Sequence variants of a minibinder against ubiquitin-conjugating enzyme E2Q-like protein 1

The target is ubiquitin-conjugating enzyme E2Q-like protein 1: MATLLRKIGLIRLHNRDTEDPKHHHHHHHHRRGSLQQGSSRSGSALVSTSLVPASRQAHCTQVRTRRLMKELQDIARLSDRFISVELVDESLFDWNVKLHQVDKDSVLWQDMKETNTEYILLNLTFPDNFPFAPPFMRVLSPRLENGYVLDGGAICMELLTPRGWSSAYTVEAVMRQFAASLVKGQGRICRKAGKSKKSFSRKEAEATFKSLVKTHEKYGWVTPPVSDG

The starting binder is: GMEEVFERIEEFADYFRELLRKKGYSEETIDEALIRWGKKSLDLIKRHKAKYGEVAPHLILFIFKKHADEYERWVIEEAEKVKKELEQ

Computed backbone of the complex, before any changes:
Amino acid sequence: MATLLRKIGLIRLHNRDTEDPKHHHHHHHHRRGSLQQGSSRSGSALVSTSLVPASRQAHCTQVRTRRLMKELQDIARLSDRFISVELVDESLFDWNVKLHQVDKDSVLWQDMKETNTEYILLNLTFPDNFPFAPPFMRVLSPRLENGYVLDGGAICMELLTPRGWSSAYTVEAVMRQFAASLVKGQGRICRKAGKSKKSFSRKEAEATFKSLVKTHEKYGWVTPPVSDG
Amino acid sequence: GMEEVFERIEEFADYFRELLRKKGYSEETIDEALIRWGKKSLDLIKRHKAKYGEVAPHLILFIFKKHADEYERWVIEEAEKVKKELEQ
């Protein structure tokens, strides 16, 4: 620690030959605490209208945190680079996921090559009770037609609903099902400029999905099968 | 754990010092830029330990790996700012 603090200039020493290796290396948490003294609402955040007691909220966050850290490590070890993950604002609970591959014999893969699209980009956010509830998942780019992806990036997959979700499903498994679903649903990259710039909320995406189900009951609507993991 | 996090910060500090030397910055400029980067790094550690508890070291190492190029650009920009401040 003393060597580290000296290298980053947080300790100044007059005589390096007599440097004490027992110098405090992280004990200046008091200094870090002072640096984070910007929140005037720290004492009042606990009186907000939380429907979950603070101790249960901390427990849910711990479960979600451990699960997502394990999944992140597992994804980083994927040899085929099927997906890669970038954290939004350094948050473990908000992921941008790049889907690098779909079936290379598909028309969608050909679309990706013709449009110089290296990956399909998705955003996933994880509710407090993940993995016992599904992530909210939407396509950010490119604009897709068909493939069970709706206008604004909403994804029509049963495993993303409370009924179809299982805590055994990993993000990798969900993404592999999504890639298969895109191809089976005859997904295509939309080449019309400007139509897909509108941002949709989770609530709007769910409403769009319900409306689509009603419209297609006559045509034998098919949701991709739920994978038991 | 946290030992590996601090080892990685030391490796970054060594790398950034040599990088800034090759770009011609004075040792005074380099020292100040590394102080600012070190404070930024310790703030990241504090925030993530508070929020993520025992998994924070692994998450911080993941962040370091993904953002190394961004840290390099930041350090170069910060050294230029320090140089201009010292020339006043």
């Amino acid at each position: 620690m003393a060597t580290l603090l000296r290298k980053i200039g947080l300790i100044r020493l007059h005589n390096r030959d007599t440097e004490d290796p027992k110098h405090h290396h992280h004990h200046h948490h008091h200094r870090r605490g002072s640096l984070q003294q910007g929140s005037s609402r720290s004492g009042s955040a606990l009186v907000s209208t939380s429907l979950v007691p603070a101790s249960r909220q901390a427990h849910c966050t711990q479960v979600r945190t451990r699960r997502l850290m394990k999944e992140l490590q597992d994804i980083a070890r994927l040899s085929d680079r099927f997906i890669s993950v970038e954290l939004v604002d350094e948050s473990l609970f908000d992921w941008n996921v790049k889907l690098h591959q779909v079936d290379k014999d598909s028309v969608l893969w050909q679309d990706m090559k013709e449009t110089n699209t290296e990956y399909i980009l998705l955003n996933l956010t994880f509710p407090d009770n993940f993995p016992f509830a599904p992530p909210f998942m939407r396509v950010l780019s490119p604009r897709l037609e068909n493939g069970y992806v709706l206008d604004g990036g909403a994804i029509c997959m049963e495993l993303l609903t409370p009924r179809g979700w299982s805590s055994a499903y990993t993000v990798e498994a969900v993404m592999r099902q999504f890639a298969a679903s895109l191809v089976k649903g005859q997904g295509r990259i939309c080449r019309k400029a400007g139509k897909s710039k509108k941002s949709f909320s989770r609530k709007e995406a769910e409403a769009t999905f319900k409306s689509l189900v009603k419209t297609h009951e006559k045509y034998g609507w098919v949701t991709p099968p739920v994978s038991d993991g | 754990g946290m030992e590996e996090v601090f080892e990685r910060i030391e490796e970054f500090a060594d790398y950034f010092r040599e990088l800034l030397r090759k770009k011609g910055y004075s040792e005074e400029t380099i020292d100040e830029a590394l102080i600012r980067w070190g404070k930024k790094s310790l703030d990241l550690i504090k925030r993530h330990k508070a929020k993520y508890g025992e998994v924070a070291p692994h998450l911080i190492l993941f962040i370091f790996k993904k953002h190394a190029d961004e840290y390099e650009r930041w350090v170069i920009e910060e050294a230029e700012k320090v140089k201009k401040e010292l020339e006043q």

All structures and effects on binding described here are computed rather than measured.

1. Variant F6I/Y52F, modelled against the target, gives a large loss in affinity. In the starting binder, F6 only grazes target L4, while Y52 rests against target T65, L92 and F93 and hydrogen-bonds to the L92 backbone. The variant cannot be placed reliably. Phenylalanine lacks the hydroxyl for that bond, a plausible cause, although the two edits are not separated. The starting binder remains the parent sequence.

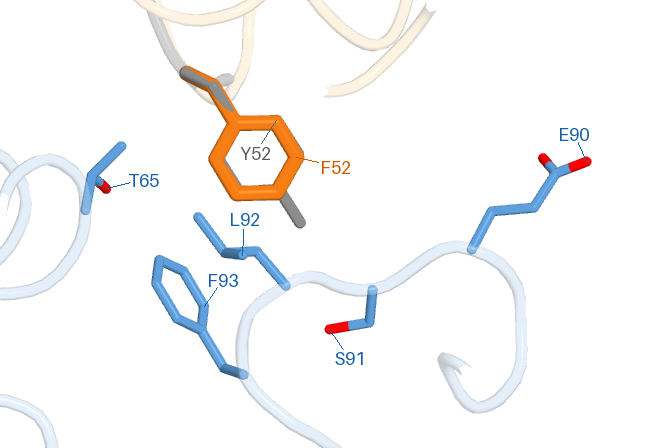
Y52F laid onto the parent pose, with the old side chain gray, the new one orange, and target residues including T65, L92 and F93 blue. Dashes in these pictures mark polar contacts in a single prediction; some don't hold up in repeat predictions, and the text doesn't count them.

2. V55M is expected to leave binding about as it is. On binder helix 3, valine contacts target T65, R66 and M69. Methionine keeps T65 and M69 in a shifted pose, while binder H58 loses touch with M69. The site seems to accept a longer hydrophobic side chain without profiting from it, and V55 stays.

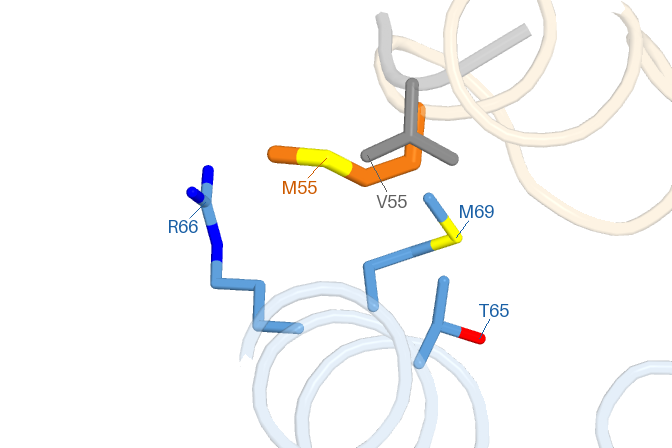
V55M beside target T65, R66 and M69.

3. With F6H/I63R under evaluation, the binder is predicted to be far looser than the parent sequence. No dependable pose emerges. Binder I63 lies against target L87 and E90, so arginine may disrupt close packing by bringing a charge next to the leucine. The histidine at binder position 6 could also contribute, and neither edit is kept.

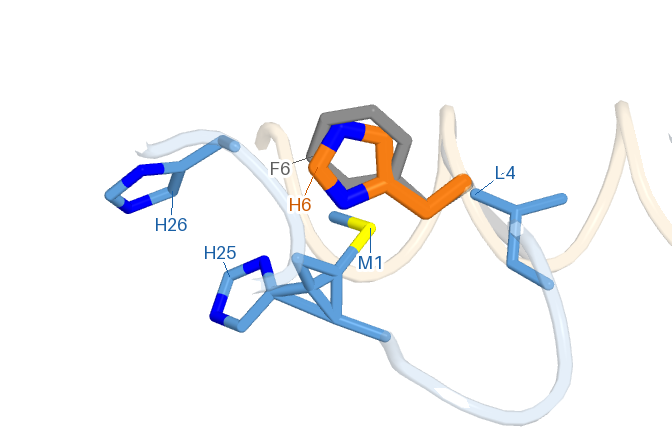
F6H laid onto the parent pose, near target M1, L4, H25 and H26.

4. Swap in K46W and the modelled binder ends up weaker. K46, on binder helix 2, makes only glancing contact with target Q36, and the tryptophan variant has no trustworthy placement. So faint a contact does not explain the loss. The lysine is retained.

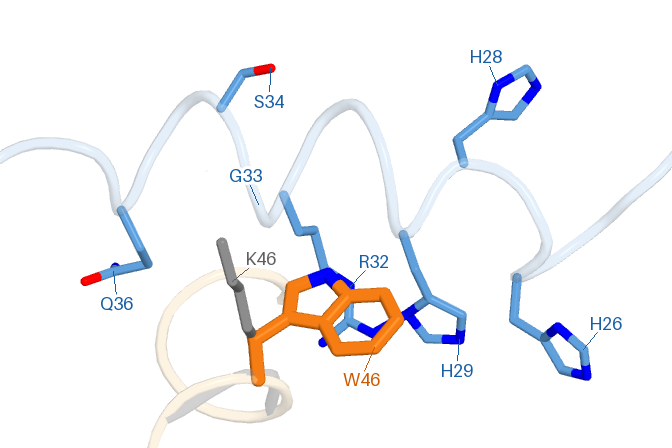
K46W laid onto the parent pose, near target H29, R32 and Q36.

5. The H58A variant shows better predicted binding. On binder helix 3, both histidine and alanine pack against target M69, though the pose shifts. A methyl group may let the helix settle more comfortably against methionine than a bulky, polar ring does. H58A joins the parent sequence.

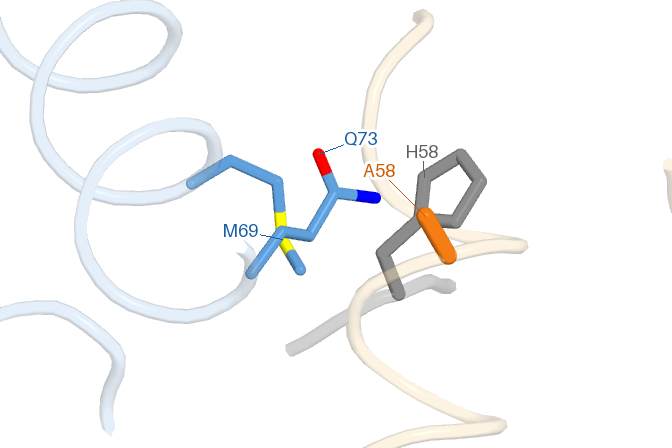
H58A beside target M69 and Q73.

6. Variant D14W/L44Y gives a large loss in computed affinity. Binder D14 has no steady partner, and tryptophan there merely brushes target H27. On helix 2, tyrosine keeps L44's packing against target E90 and adds a hydrogen bond to it. However, the pose moves: binder R47 loses its salt bridge to E90, H48 its packing against E90, and K51 its packing against target F93. The new bond probably cannot repay that disruption, whichever edit causes it. Both are dropped.

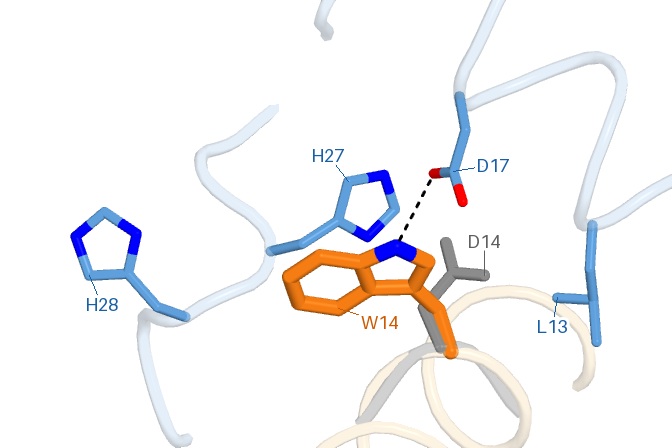
D14W near target L13, D17 and H27, with the old binder laid onto the new pose.

7. K39R is expected to make little difference to binding. The lysine on binder helix 2 has no lasting target contact, and arginine just reaches target L10 in a shifted pose. Keeping the same charge at a peripheral site appears to change little. The parent sequence keeps K39.

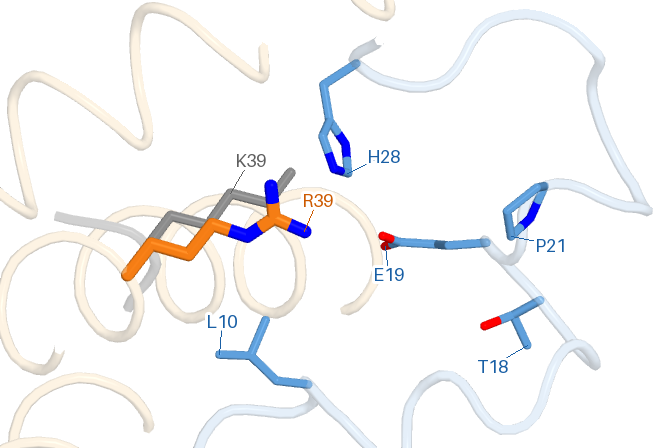
K39R near target L10, E19 and P21.

8. When L42F/Y52I is evaluated, the result is a much looser predicted binder than the parent sequence. Binder L42 has no regular contact to lose, whereas isoleucine at 52 removes both the ring that meets target T65, L92 and F93 and the hydroxyl that bonds to the L92 backbone. The variant's pose is uncertain. As in variant 1, suspicion falls on losing Y52, but a second edit again clouds the inference. Neither is carried forward.

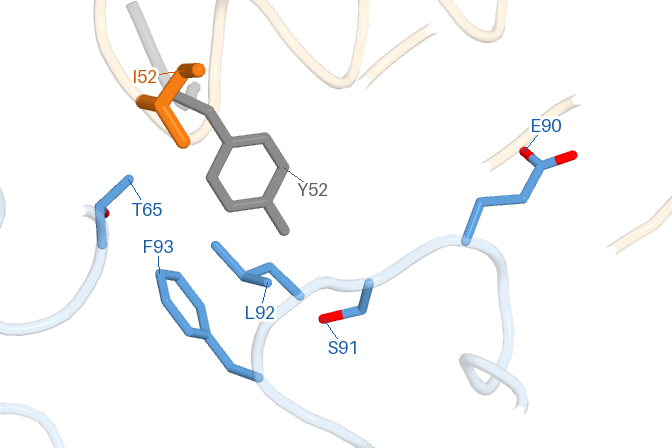
Y52I laid onto the parent pose, beside target T65, L92 and F93.

9. Swap in F62W/H67K and the binder is predicted to end up stronger. Both edits lie on binder helix 3, and the pose shifts. Tryptophan covers target L72 and L87, as phenylalanine does. H67 only skims L87, but lysine forms a salt bridge with target E90. Its long, positively charged side chain suits that acidic partner, though this pair alone cannot assign the credit. Both edits enter the parent sequence.

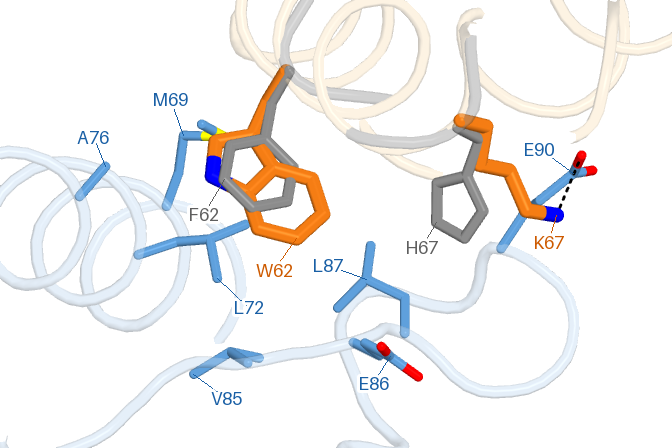
F62W/H67K beside target L72, L87 and E90, with the old binder laid onto the new pose.

10. The F6M/D31A variant shows essentially unchanged binding in the prediction. On binder helix 1, F6 now lies against target M1 and L4. Methionine keeps only L4, but the shifted pose also brings binder L42 against that leucine, perhaps compensating. Binder position 31 has no steady contact as either residue. The parent sequence stands.

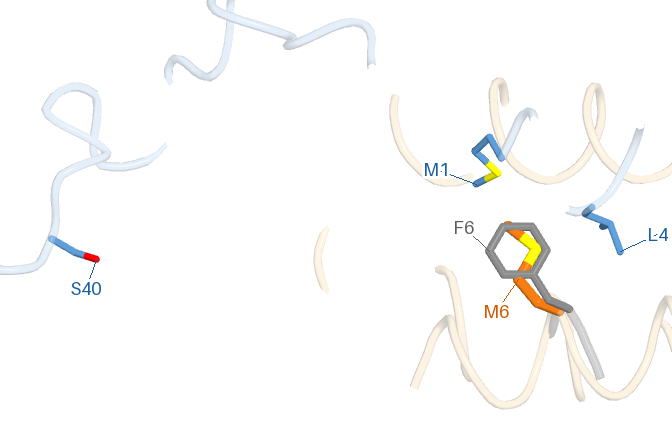
F6M near target M1, L4 and S40.

11. Variant I35E, modelled against the target, gives no real change in affinity. Isoleucine on binder helix 2 scarcely meets target L10. Glutamate forms a salt bridge with target R12, packs against G9 and makes a backbone-to-backbone hydrogen bond with I8. Binder E10 also pairs with target K7, and binder W37 meets I8. The cost of stripping water from charged groups may offset these additions. I35E is not adopted.

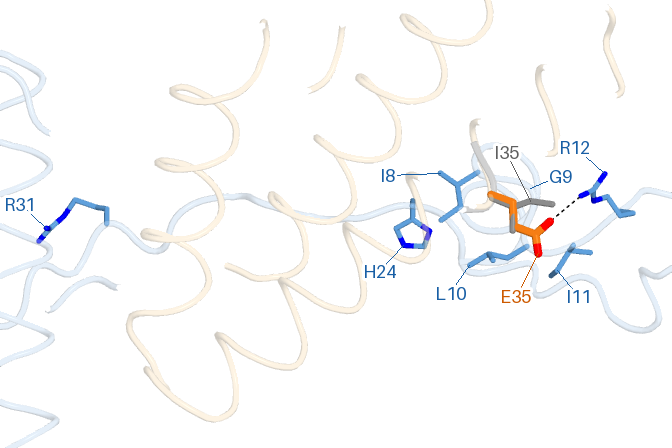
I35E beside target I8, G9, L10 and R12.

12. K49R is expected to leave binding much the same. The lysine on binder helix 2 lightly touches target S40, and arginine finds no consistent partner as the pose shifts. That touch seems to contribute little, and the parent sequence is unchanged.

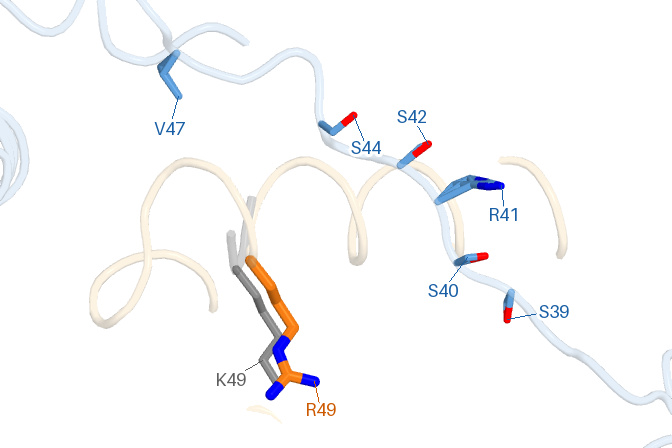
K49R near target S39, S40 and R41.

13. The reversal W62F yields a binder predicted to be about as tight as the parent sequence. Either ring packs against target L72 and L87, with some movement of the pose. Because binder K67 is still present, this comparison suggests that H67K supplies most of the gain in variant 9. W62 stays in place.

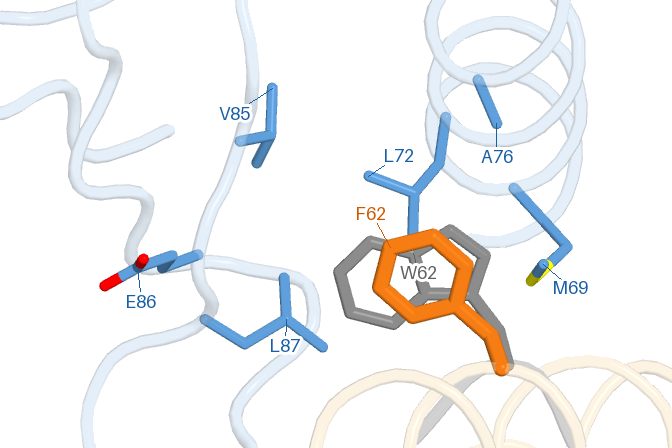
W62F beside target L72, A76 and L87.

14. Swap in E3N/W62L and the modelled binder ends up far weaker. Binder position 3 has no stable contact before or after. Leucine at 62 reaches target L72 but not L87, and in the altered pose binder V55 loses target R66 while A58 loses target M69. This patch probably needs the breadth of an aromatic ring, although an effect of E3N cannot be excluded. Both edits are discarded.

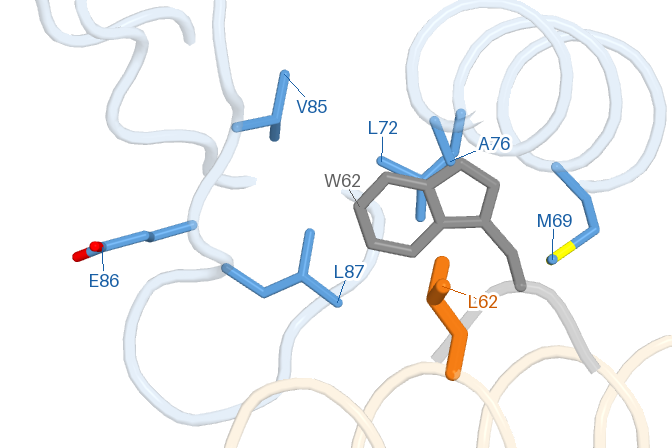
W62L beside target M69, L72 and L87.

15. The R36T variant shows about the same computed binding. Neither residue at this site on binder helix 2 engages the target steadily. The pose adjusts and binder W37 comes to rest against target I8, with no evident benefit. R36 is retained.

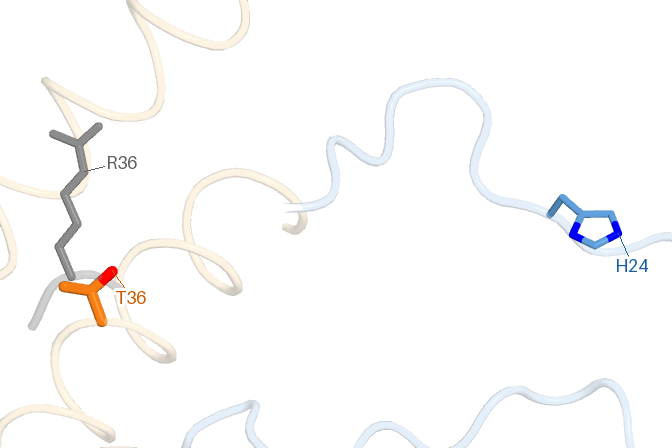
R36T with target H24.

16. Variant F6E/L42I gives no appreciable change in predicted affinity. Glutamate trades F6's packing against target M1 and L4 for a salt bridge with target K7. As the pose shifts, binder I9 and E10 also leave L4, but I42 contacts target M1, L4 and L5, where L42 has no steady hold. One way of covering this hydrophobic patch appears to replace another. Neither edit is kept.

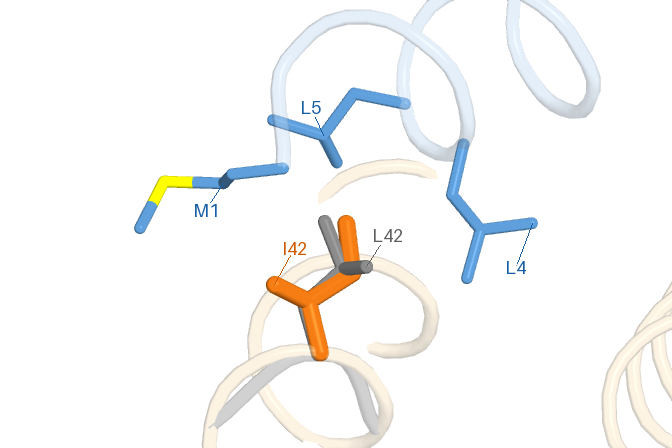
L42I beside target M1, L4 and L5, with the old binder laid onto the new pose.

The best design overall carries H58A/F62W/H67K and is predicted, with a confidently modelled interface, to bind far better than the starting binder. Its sequence is: GMEEVFERIEEFADYFRELLRKKGYSEETIDEALIRWGKKSLDLIKRHKAKYGEVAPALILWIFKKKADEYERWVIEEAEKVKKELEQ

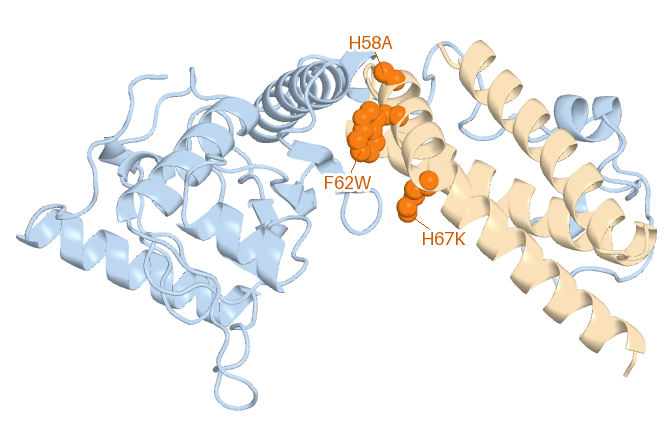
The final complex, with the target pale blue, the binder pale orange and the H58A/F62W/H67K side chains as orange spheres.

Against this target, the predictions favor a binder whose helices 2 and 3 combine hydrophobic packing with well-placed charges. Target E90 is a focus: binder L44, H48 and I63 pack against it, H48 bonds to its backbone, and the positive side chains of R47 and K67 form salt bridges with it. Binder E54 supplies a negative partner for target R66. Tyrosine appears preferred at binder position 52, where it offers both a ring and a hydrogen bond to the backbone of target L92.

Along helix 3, the favored pattern is a small residue at 58, hydrophobic residues at 55 and 59 beside target M69, and phenylalanine or tryptophan at 62 to span target L72 and L87. Binder F6, I9 and E10 cover target L4, though this patch tolerates other arrangements.

The predictions argue against tryptophan at binder position 46. Less directly, since these edits come in pairs, they also disfavor replacing Y52, shrinking 62 to leucine, or placing arginine at 63 or tyrosine at 44. Extra peripheral contacts bring no clear gain in predicted affinity, so preserving the contacts around target M69, L87, E90 and L92 comes first.